# Tuning an antibody Fv against a TlpA family disulfide reductase

The target was a TlpA family protein disulfide reductase from Sedimenticola, possibly a single domain of it.

Target sequence: MQILKLLLLGLLLSLFSPAQGADLILPDLTGKDRALSEFRGKWVLINFWATWCPPCIEEMPELERFHAAHKDKDAMVVGVNMEDIELAELKEFVESMFISYPVLLAPSDGTTVLGRISALPTSLLISPQGELIERRIGSVTEEMIEQMIERHSNDLKQVKNSNN

Starting antibody Fv: VH: EVQLQESGPGLVKPSETLSLTCTVSGFSVKSSIISWVRQPPGKGLEWLGVMLAKGLKAYNSVFKSRLTISKDNSKNQVSLKLSSVTAADTAVYYCARLDRKLFSLAYWGQGTLVTVSS VL: DIVLTQSPDSLAVSLGERATINCRASESLSAYGNNYLHWFQQKPGQPPKLLIYRASNRASGIPDRFSGSGSRTDFTLTISSLQAEDVAVYYCHQNYSQRWTFGGGTKVEIK

Structure prediction before any mutation:
């Protein structure tokens, strides 16, 4: 039983690769490593963006509104910047946009344990259990994020009811 | 001073791979957004693709299956490869750099003519 | 992909007269108060030259007879008093999306 649980967890973290499995670990704007597992218990919208990406910038107020409304309850936003920008410039940009959600720095090759990001903006919806639930290419609004969470919460309720 | 210079063979045989290099001076290619644009004789500008950032590229959908753009930070170069060329790929090829303050292609190379012929 | 449709394909204008070139985008190019539509001039044997960035801003060294206007999907390049050296092909370009596009070009000639 323990070996099977380790094998199932090992399938997510396969081959003892630190970059494998469901956990995303990236440095924040202070250089401190942050892990997706810090946010277990909440829905997490991971937003991949860049300062040169017009649709990314257009959606940032929507992301901030969502984050502010949910961060003390059931959900939050995490931004992942995809560019080679001087850290001081990125900090200044984030401050000028009044962003309060965490902003992390993508790996040098743009590949994460959650896959390769091929377009911006891209948002990944992560469940409170740490599972990738939905991938959205293109801009999102506060309402769209709330609808995504509600839809998948209802689907989980339907699955639980059918298993009873 | 910002300069871009395209280089490569002027003549390529049909079915082969066209390979071009854009050598950049006056700034780092690592932090730069460099695009390739071509112009067939007597025709308009055709955007081919762009190196955006950390593993992120975008290609013209018409050319995507044949096109590779890559970056060499140590040589301060961006490269273009276009496979399986035909006479329709005969064009002047330009590289251009985005000015982040203008959000536009403010810097262009002089272009290099590539002829696809037997 | 965002399609840019330029009109006319060519136009002939007398010296000193006004030339007007239009560019229509299939999708809005607006974000956060900016329009990501740019105008380029290309003379024979030369690379394209940036004239107007983000719809309405003249690039450094561009004469004030060149102006750009418009927003979202409809954009205009105006040459208020055509000079002999303005004979060229003019292109609109968008980089709002990751897949950039050019308009088909407008050839401007002396009438």
């Amino acid at each position: 039983m323990q070996i099977l649980k380790l094998l199932l967890l090992g399938l997510l973290l396969s081959l003892f690769s630190p970059a494998q499995g469901a956990d995303l670990i990236l440095p924040d704007l202070t250089g401190k490593d942050r892990a997706l597992s810090e946010f277990r218990g909440k829905w997490v919208l991971i937003n991949f963006w860049a300062t040169w990406c017009p649709p990314c910038i257009e959606e940032m107020p929507e992301l901030e509104r969502f984050h502010a409304a949910h961060k003390d309850k059931d959900a939050m936003v995490v931004g992942v910047n995809m560019e080679d920008i001087e850290l001081a410039e990125l900090k200044e940009f984030v401050e000028s946009m009044f962003i309060s959600y965490p902003v992390l720095l993508a790996p040098s090759d743009g590949t994460t344990v959650l896959g390769r990001i091929s377009a911006l903006p891209t948002s990944l919806l992560i469940s409170p259990q740490g599972e990738l639930i939905e991938r959205r290419i293109g801009s999102v609004t506060e309402e769209m994020i709330e609808q995504m969470i509600e839809r998948h919460s209802n689907d989980l309720k339907q699955v639980k009811n059918s298993n009873n | 001073e910002v300069q871009l210079q395209e280089s490569g063979p002027g003549l390529v045989k049909p079915s082969e791979t066209l390979s071009l290099t854009c050598t950049v001076s006056g700034f780092s290619v690592k932090s730069s957004i460099i695009s390739w644009v071509r112009q067939p004789p007597g025709k308009g500008l055709e955007w081919l693709g762009v190196m955006l950032a950390k593993g992120l590229k975008a290609y013209n959908s018409v050319f995507k299956s044949r096109l590779t753009i890559s970056k060499d930070n140590s040589k301060n170069q961006v490269s273009l490869k276009l496979s399986s060329v035909t006479a329709a790929d005969t064009a002047v090829y330009y590289c251009a750099r985005l000015d982040r303050k203008l959000f536009s292609l403010a810097y262009w190379g002089q272009g290099t003519l590539v002829t696809v012929s037997s | 992909d965002i399609v840019l449709t330029q009109s006319p394909d060519s136009l002939a204008v007398s010296l000193g007269e006004r030339a007007t070139i239009n560019c229509r985008a299939s999708e809005s190019l607006s974000a956060y108060g900016n329009n990501y539509l740019h105008w380029f001039q290309q003379k024979p044997g030369q690379p394209p030259k940036l004239l107007i960035y983000r719809a309405s801003n003249r690039a450094s060294g561009i004469p004030d007879r060149f102006s750009g206007s418009g927003s979202r999907t409809d954009f205009t390049l105006t040459i208020s008093s055509l000079q002999a050296e303005d004979v060229a092909v003019y292109y609109c370009h968008q980089n709002y999306s990751q897949r950039w596009t050019f308009g088909g070009g407008t050839k401007v000639e002396i009438k």

The site comprised the target's T51 to E58 stretch, including W52 and the helical P54 and P55, an acidic patch around E83 and D84, and loops spanning A106 to G110 and R116 to L120. Numbering runs sequentially along each chain, and antibody residues are marked VH or VL. All structures and binding outcomes were computed, not measured.

## Trial 1: VH L52->V + VL Q98->E

With VH L52->V + VL Q98->E, predicted binding went down. VH L52, in CDR-H2, had rested against target W52. VL Q98, in CDR-L3, had contacted target A119 and L120 and hydrogen-bonded to the L120 backbone. The variant could not be placed reliably on the target. Valine's shorter reach or glutamate's charge may have been responsible, and neither was kept.

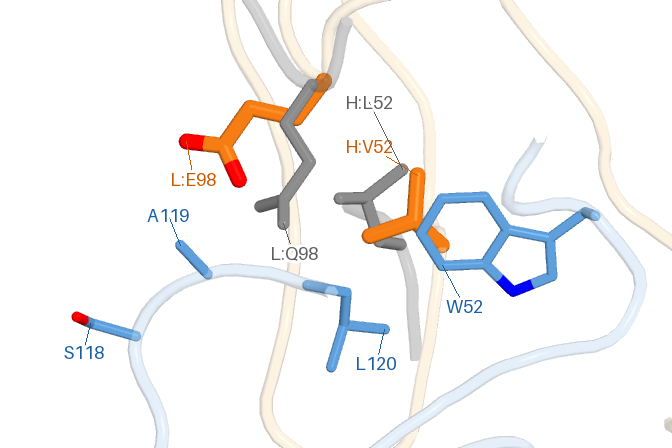
VH L52->V + VL Q98->E near target W52, A119 and L120, with old side chains gray, new ones orange and target residues blue. Throughout, dashed lines are the polar contacts of just the one model drawn; the text follows the consensus of the predictions, so the two can differ.

## Trial 2: VH I33->W

The VH I33->W variant fell far short of the running best in predicted binding. The CDR-H1 isoleucine had lain against target W52, and with tryptophan no dependable binding arrangement emerged. The bulky indole probably did not fit, so isoleucine stayed.

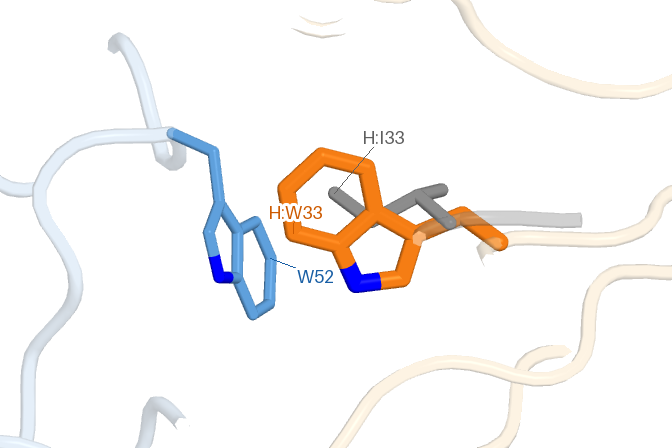
VH I33->W beside target W52.

## Trial 3: VH L56->M

Between the running best and the VH L56->M variant, neither was clearly the better predicted binder. The CDR-H2 leucine had contacted target W52, S118 and L120. Methionine preserved these contacts and reached A119, while VH K54 gained a salt bridge to target D84. The additions brought no evident benefit, and leucine was retained.

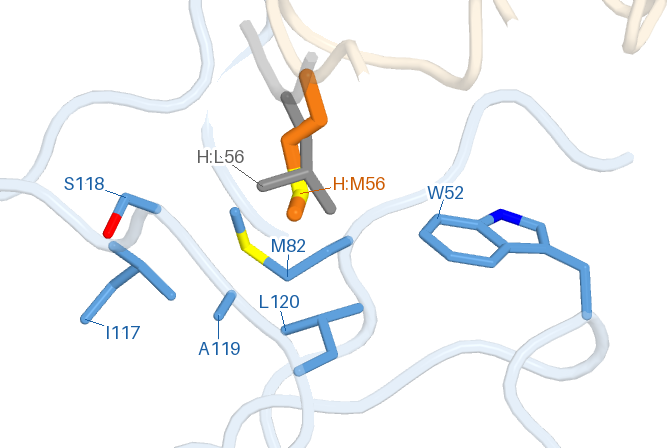
VH L56->M with target W52, S118, A119 and L120.

## Trial 4: VL Y32->A

Taken on its own, VL Y32->A appeared to favor binding in the prediction. The CDR-L1 tyrosine had leaned on target I57, P61 and M97, whereas alanine only grazed I57. Neighboring VL A31 gained contact with target E58. Removing the ring may have let the loop settle more comfortably, although the contacts alone did not explain the gain. This variant became the running best.

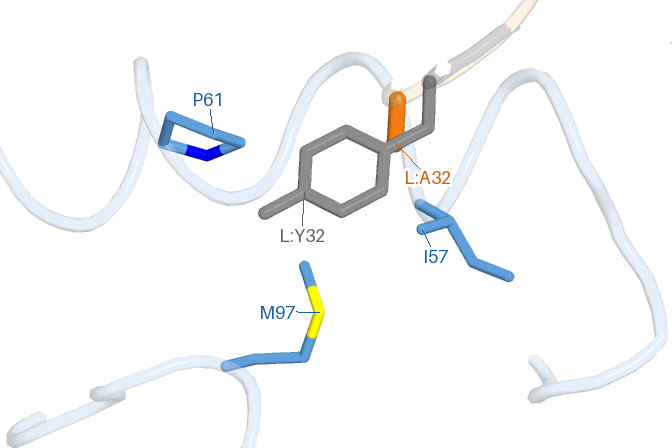
VL Y32->A with target I57, P61 and M97.

## Trial 5: VH L56->I

Predicted binding stayed about level with VH L56->I. Leucine had by now been touching target W52, M82, S118 and L120, and isoleucine kept all but W52. Contacts from VH A53 to target E83 and from VH K54 to target A106 also lapsed. The position seemed tolerant of similarly sized hydrophobic side chains, and leucine remained.

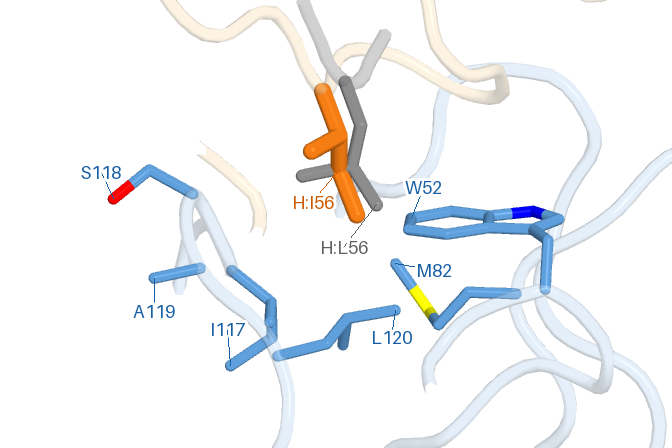
VH L56->I with target W52, M82, S118 and L120.

## Trial 6: VH S31->N + VL Y36->L

The VH S31->N + VL Y36->L variant greatly underperformed the running best in modelled binding. VH S31 had only brushed target D84, while VL Y36 had sat against target P54. The variant's position on the target was uncertain. Aromatic rings pack well on proline, making the lost tyrosine a plausible cause, but the asparagine could not be excluded. Both were discarded.

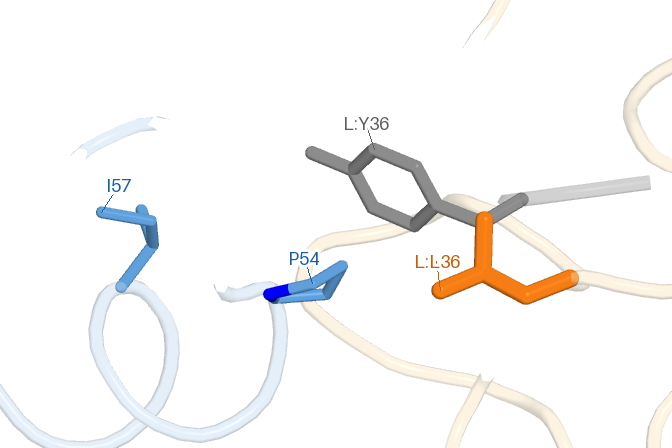
VL Y36->L near target P54 and I57.

## Trial 7: VH A53->S

Of the running best and the VH A53->S variant, the better predicted binder was the variant. Alanine, in CDR-H2, had simply contacted target E83. Serine kept that contact and formed hydrogen bonds to target W52 and the M82 backbone. VH K54 gained a salt bridge to target D84 while losing its packing against A106. The small hydroxyl probably helped by finding nearby polar partners, and serine was carried forward.

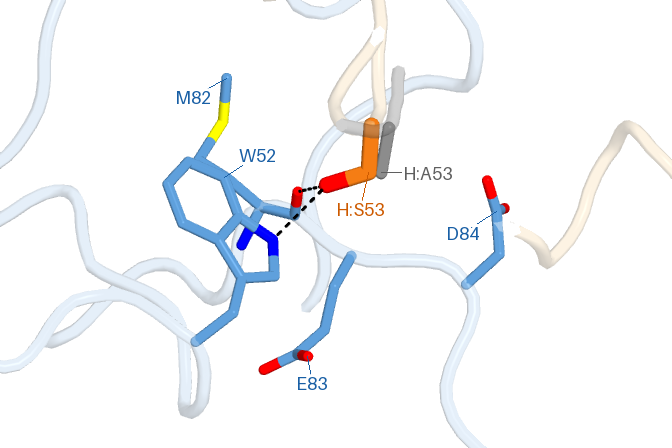
VH A53->S with target W52, M82, E83 and D84.

## Trial 8: VL Y96->S

By itself, VL Y96->S appeared roughly neutral for predicted binding. The CDR-L3 tyrosine had covered target P54 and P55 and hydrogen-bonded to E58. Serine scarcely reached the prolines, while VL A32 gained contact with target I57. The tyrosine's interactions were apparently dispensable or compensated, but it stayed.

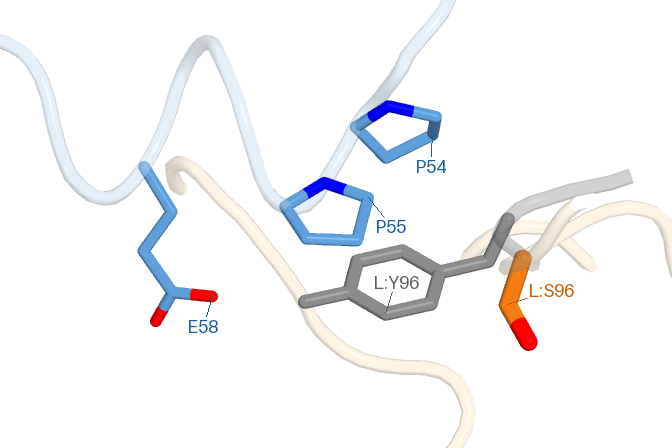
VL Y96->S with target P54, P55 and E58.

## Trial 9: VH L52->F + VL Q98->M

With VH L52->F + VL Q98->M, predicted binding went up. Phenylalanine, like leucine, lay against target W52 but offered an aromatic face. VL Q98 had contacted target W52 and hydrogen-bonded to the L120 backbone. Methionine gave up that bond and nestled against W52, A119 and L120. Either replacement could have improved the nonpolar fit, and both entered the running best.

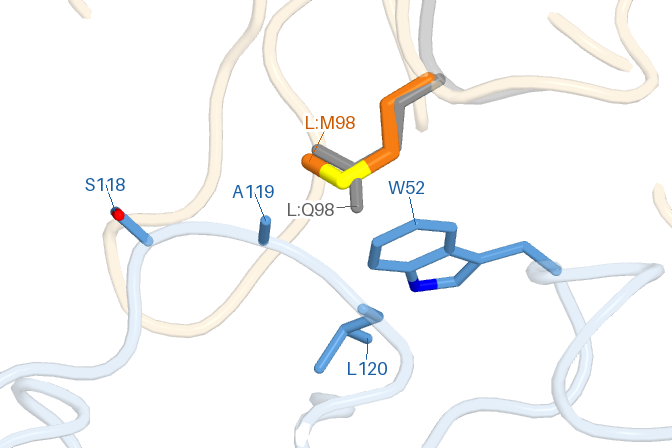
VL Q98->M with target W52, A119 and L120.

## Trial 10: VH R100->Y + VL A31->R

The VH R100->Y + VL A31->R variant trailed the running best by a wide margin in predicted binding. VH R100, in CDR-H3, had lightly touched target E83, D84 and I85, and tyrosine made only glancing contact with T51, W52 and E83. At VL 31, arginine kept alanine's contact with target E58 but lost P54. VH S53 lost its hydrogen bond to target W52, while VH K54 gained a backbone hydrogen bond to target G110. Removing a positive charge near the acidic patch, or crowding CDR-L1, could have caused the decline. Neither replacement was kept.

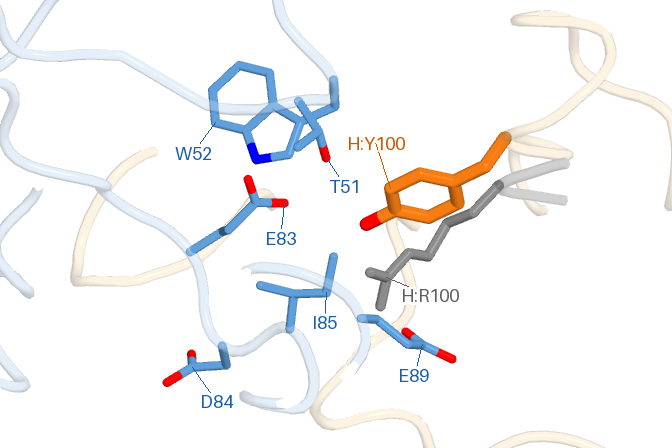
VH R100->Y with target T51, W52, E83, D84 and I85.

## Trial 11: VL A32->M

Neither the running best nor the VL A32->M variant stood out as the better predicted binder. Methionine preserved alanine's backbone hydrogen bond to target E58 and added packing against I57, E58, P61 and M97, while VL A31 lost contact with E58. Since a long, flexible side chain was tolerated, the earlier tyrosine's drawback may have been its rigid shape. Alanine stayed.

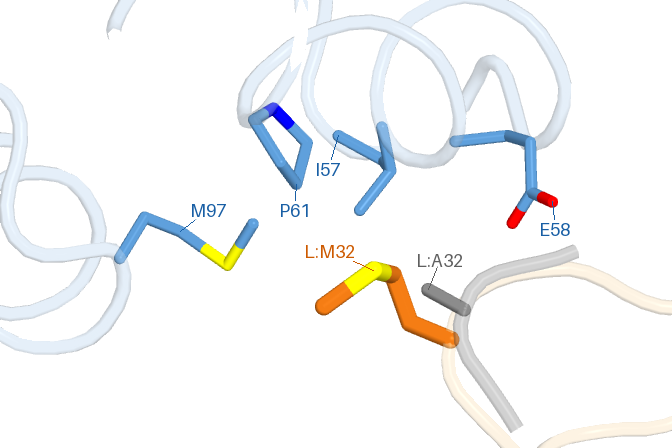
VL A32->M with target I57, E58, P61 and M97.

## Trial 12: VH F52->M

Taken alone, VH F52->M appeared to disfavor binding in the model. Both side chains contacted target W52, so the difference probably lay in the quality of packing, with a flat ring suiting the indole better than a flexible chain. Phenylalanine was retained.

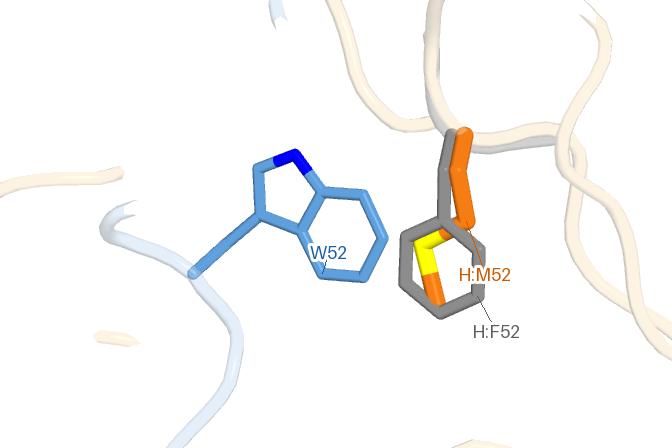
VH F52->M beside target W52.

## Trial 13: VH L98->W

Predicted binding rose with VH L98->W. The CDR-H3 leucine had made no consistent target contact, whereas tryptophan reached target W52. VH K54 regained its packing against target A106 and VH R100 hydrogen-bonded to target T51, although VH S53 lost its bond to W52. The larger ring probably filled unused space, and it was carried forward.

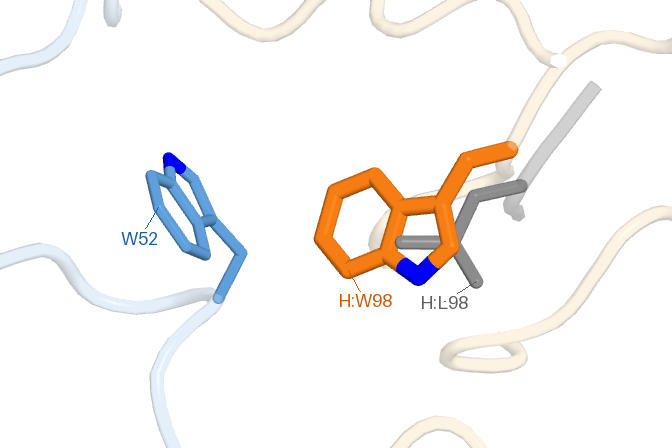
VH L98->W beside target W52.

## Trial 14: VH S53->G + VL M98->Q

The VH S53->G + VL M98->Q variant roughly paralleled the running best in predicted binding. Serine had contacted target E83 and D84 and hydrogen-bonded to the M82 and D84 backbones, while glycine only skimmed M82 and D84. Glutamine kept methionine's contact with target W52 but exchanged packing on A119 and L120 for hydrogen bonds to the S118 and L120 backbones. VH K54 gained packing against target D84. Gains and losses may have cancelled, and the running best stood.

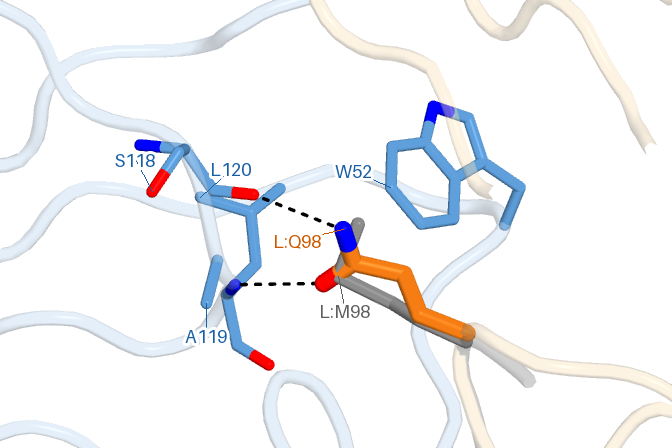
VL M98->Q with target W52, S118, A119 and L120.

## The final design

The best design came from trial 13 and carried VH L52->F + VH A53->S + VH L98->W + VL Y32->A + VL Q98->M. It was predicted to bind far better than the start, with a confidently modelled interface.

Final sequence: VH: EVQLQESGPGLVKPSETLSLTCTVSGFSVKSSIISWVRQPPGKGLEWLGVMFSKGLKAYNSVFKSRLTISKDNSKNQVSLKLSSVTAADTAVYYCARWDRKLFSLAYWGQGTLVTVSS VL: DIVLTQSPDSLAVSLGERATINCRASESLSAAGNNYLHWFQQKPGQPPKLLIYRASNRASGIPDRFSGSGSRTDFTLTISSLQAEDVAVYYCHQNYSMRWTFGGGTKVEIK

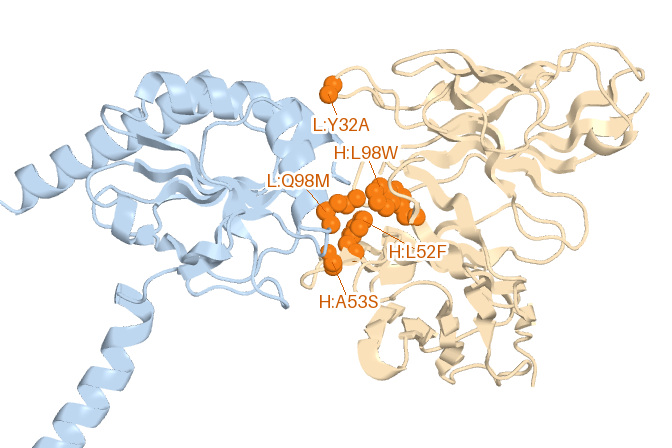
The final complex, with the target pale blue, the binder pale orange and side chains differing from the start as orange spheres.

## What the predictions favor

The predictions favored a close hydrophobic enclosure of target W52, formed by VH I33, F52, L56, W98 and F103 together with VL M98. Aromatic rings suited VH 52 and 98, while VH 56 accepted leucine, methionine or isoleucine.

The target's acidic patch was met by positive side chains, with VH K30 and K54 pairing with D84, and VH R100 with E83 and E89. Nearby, serine was preferred to alanine at VH 53, though glycine was tolerated alongside VL Q98. Target P54 lay against VH F103 and VL A31, Y36 and Y96, of which Y96 could give way to serine.

The predictions argued against tryptophan at VH 33, methionine at VH 52 and tyrosine at VL 32, where alanine and methionine served about equally. They also disfavored VH V52 with VL E98, VH N31 with VL L36, and VH Y100 with VL R31, although the cause within each pair remained unresolved.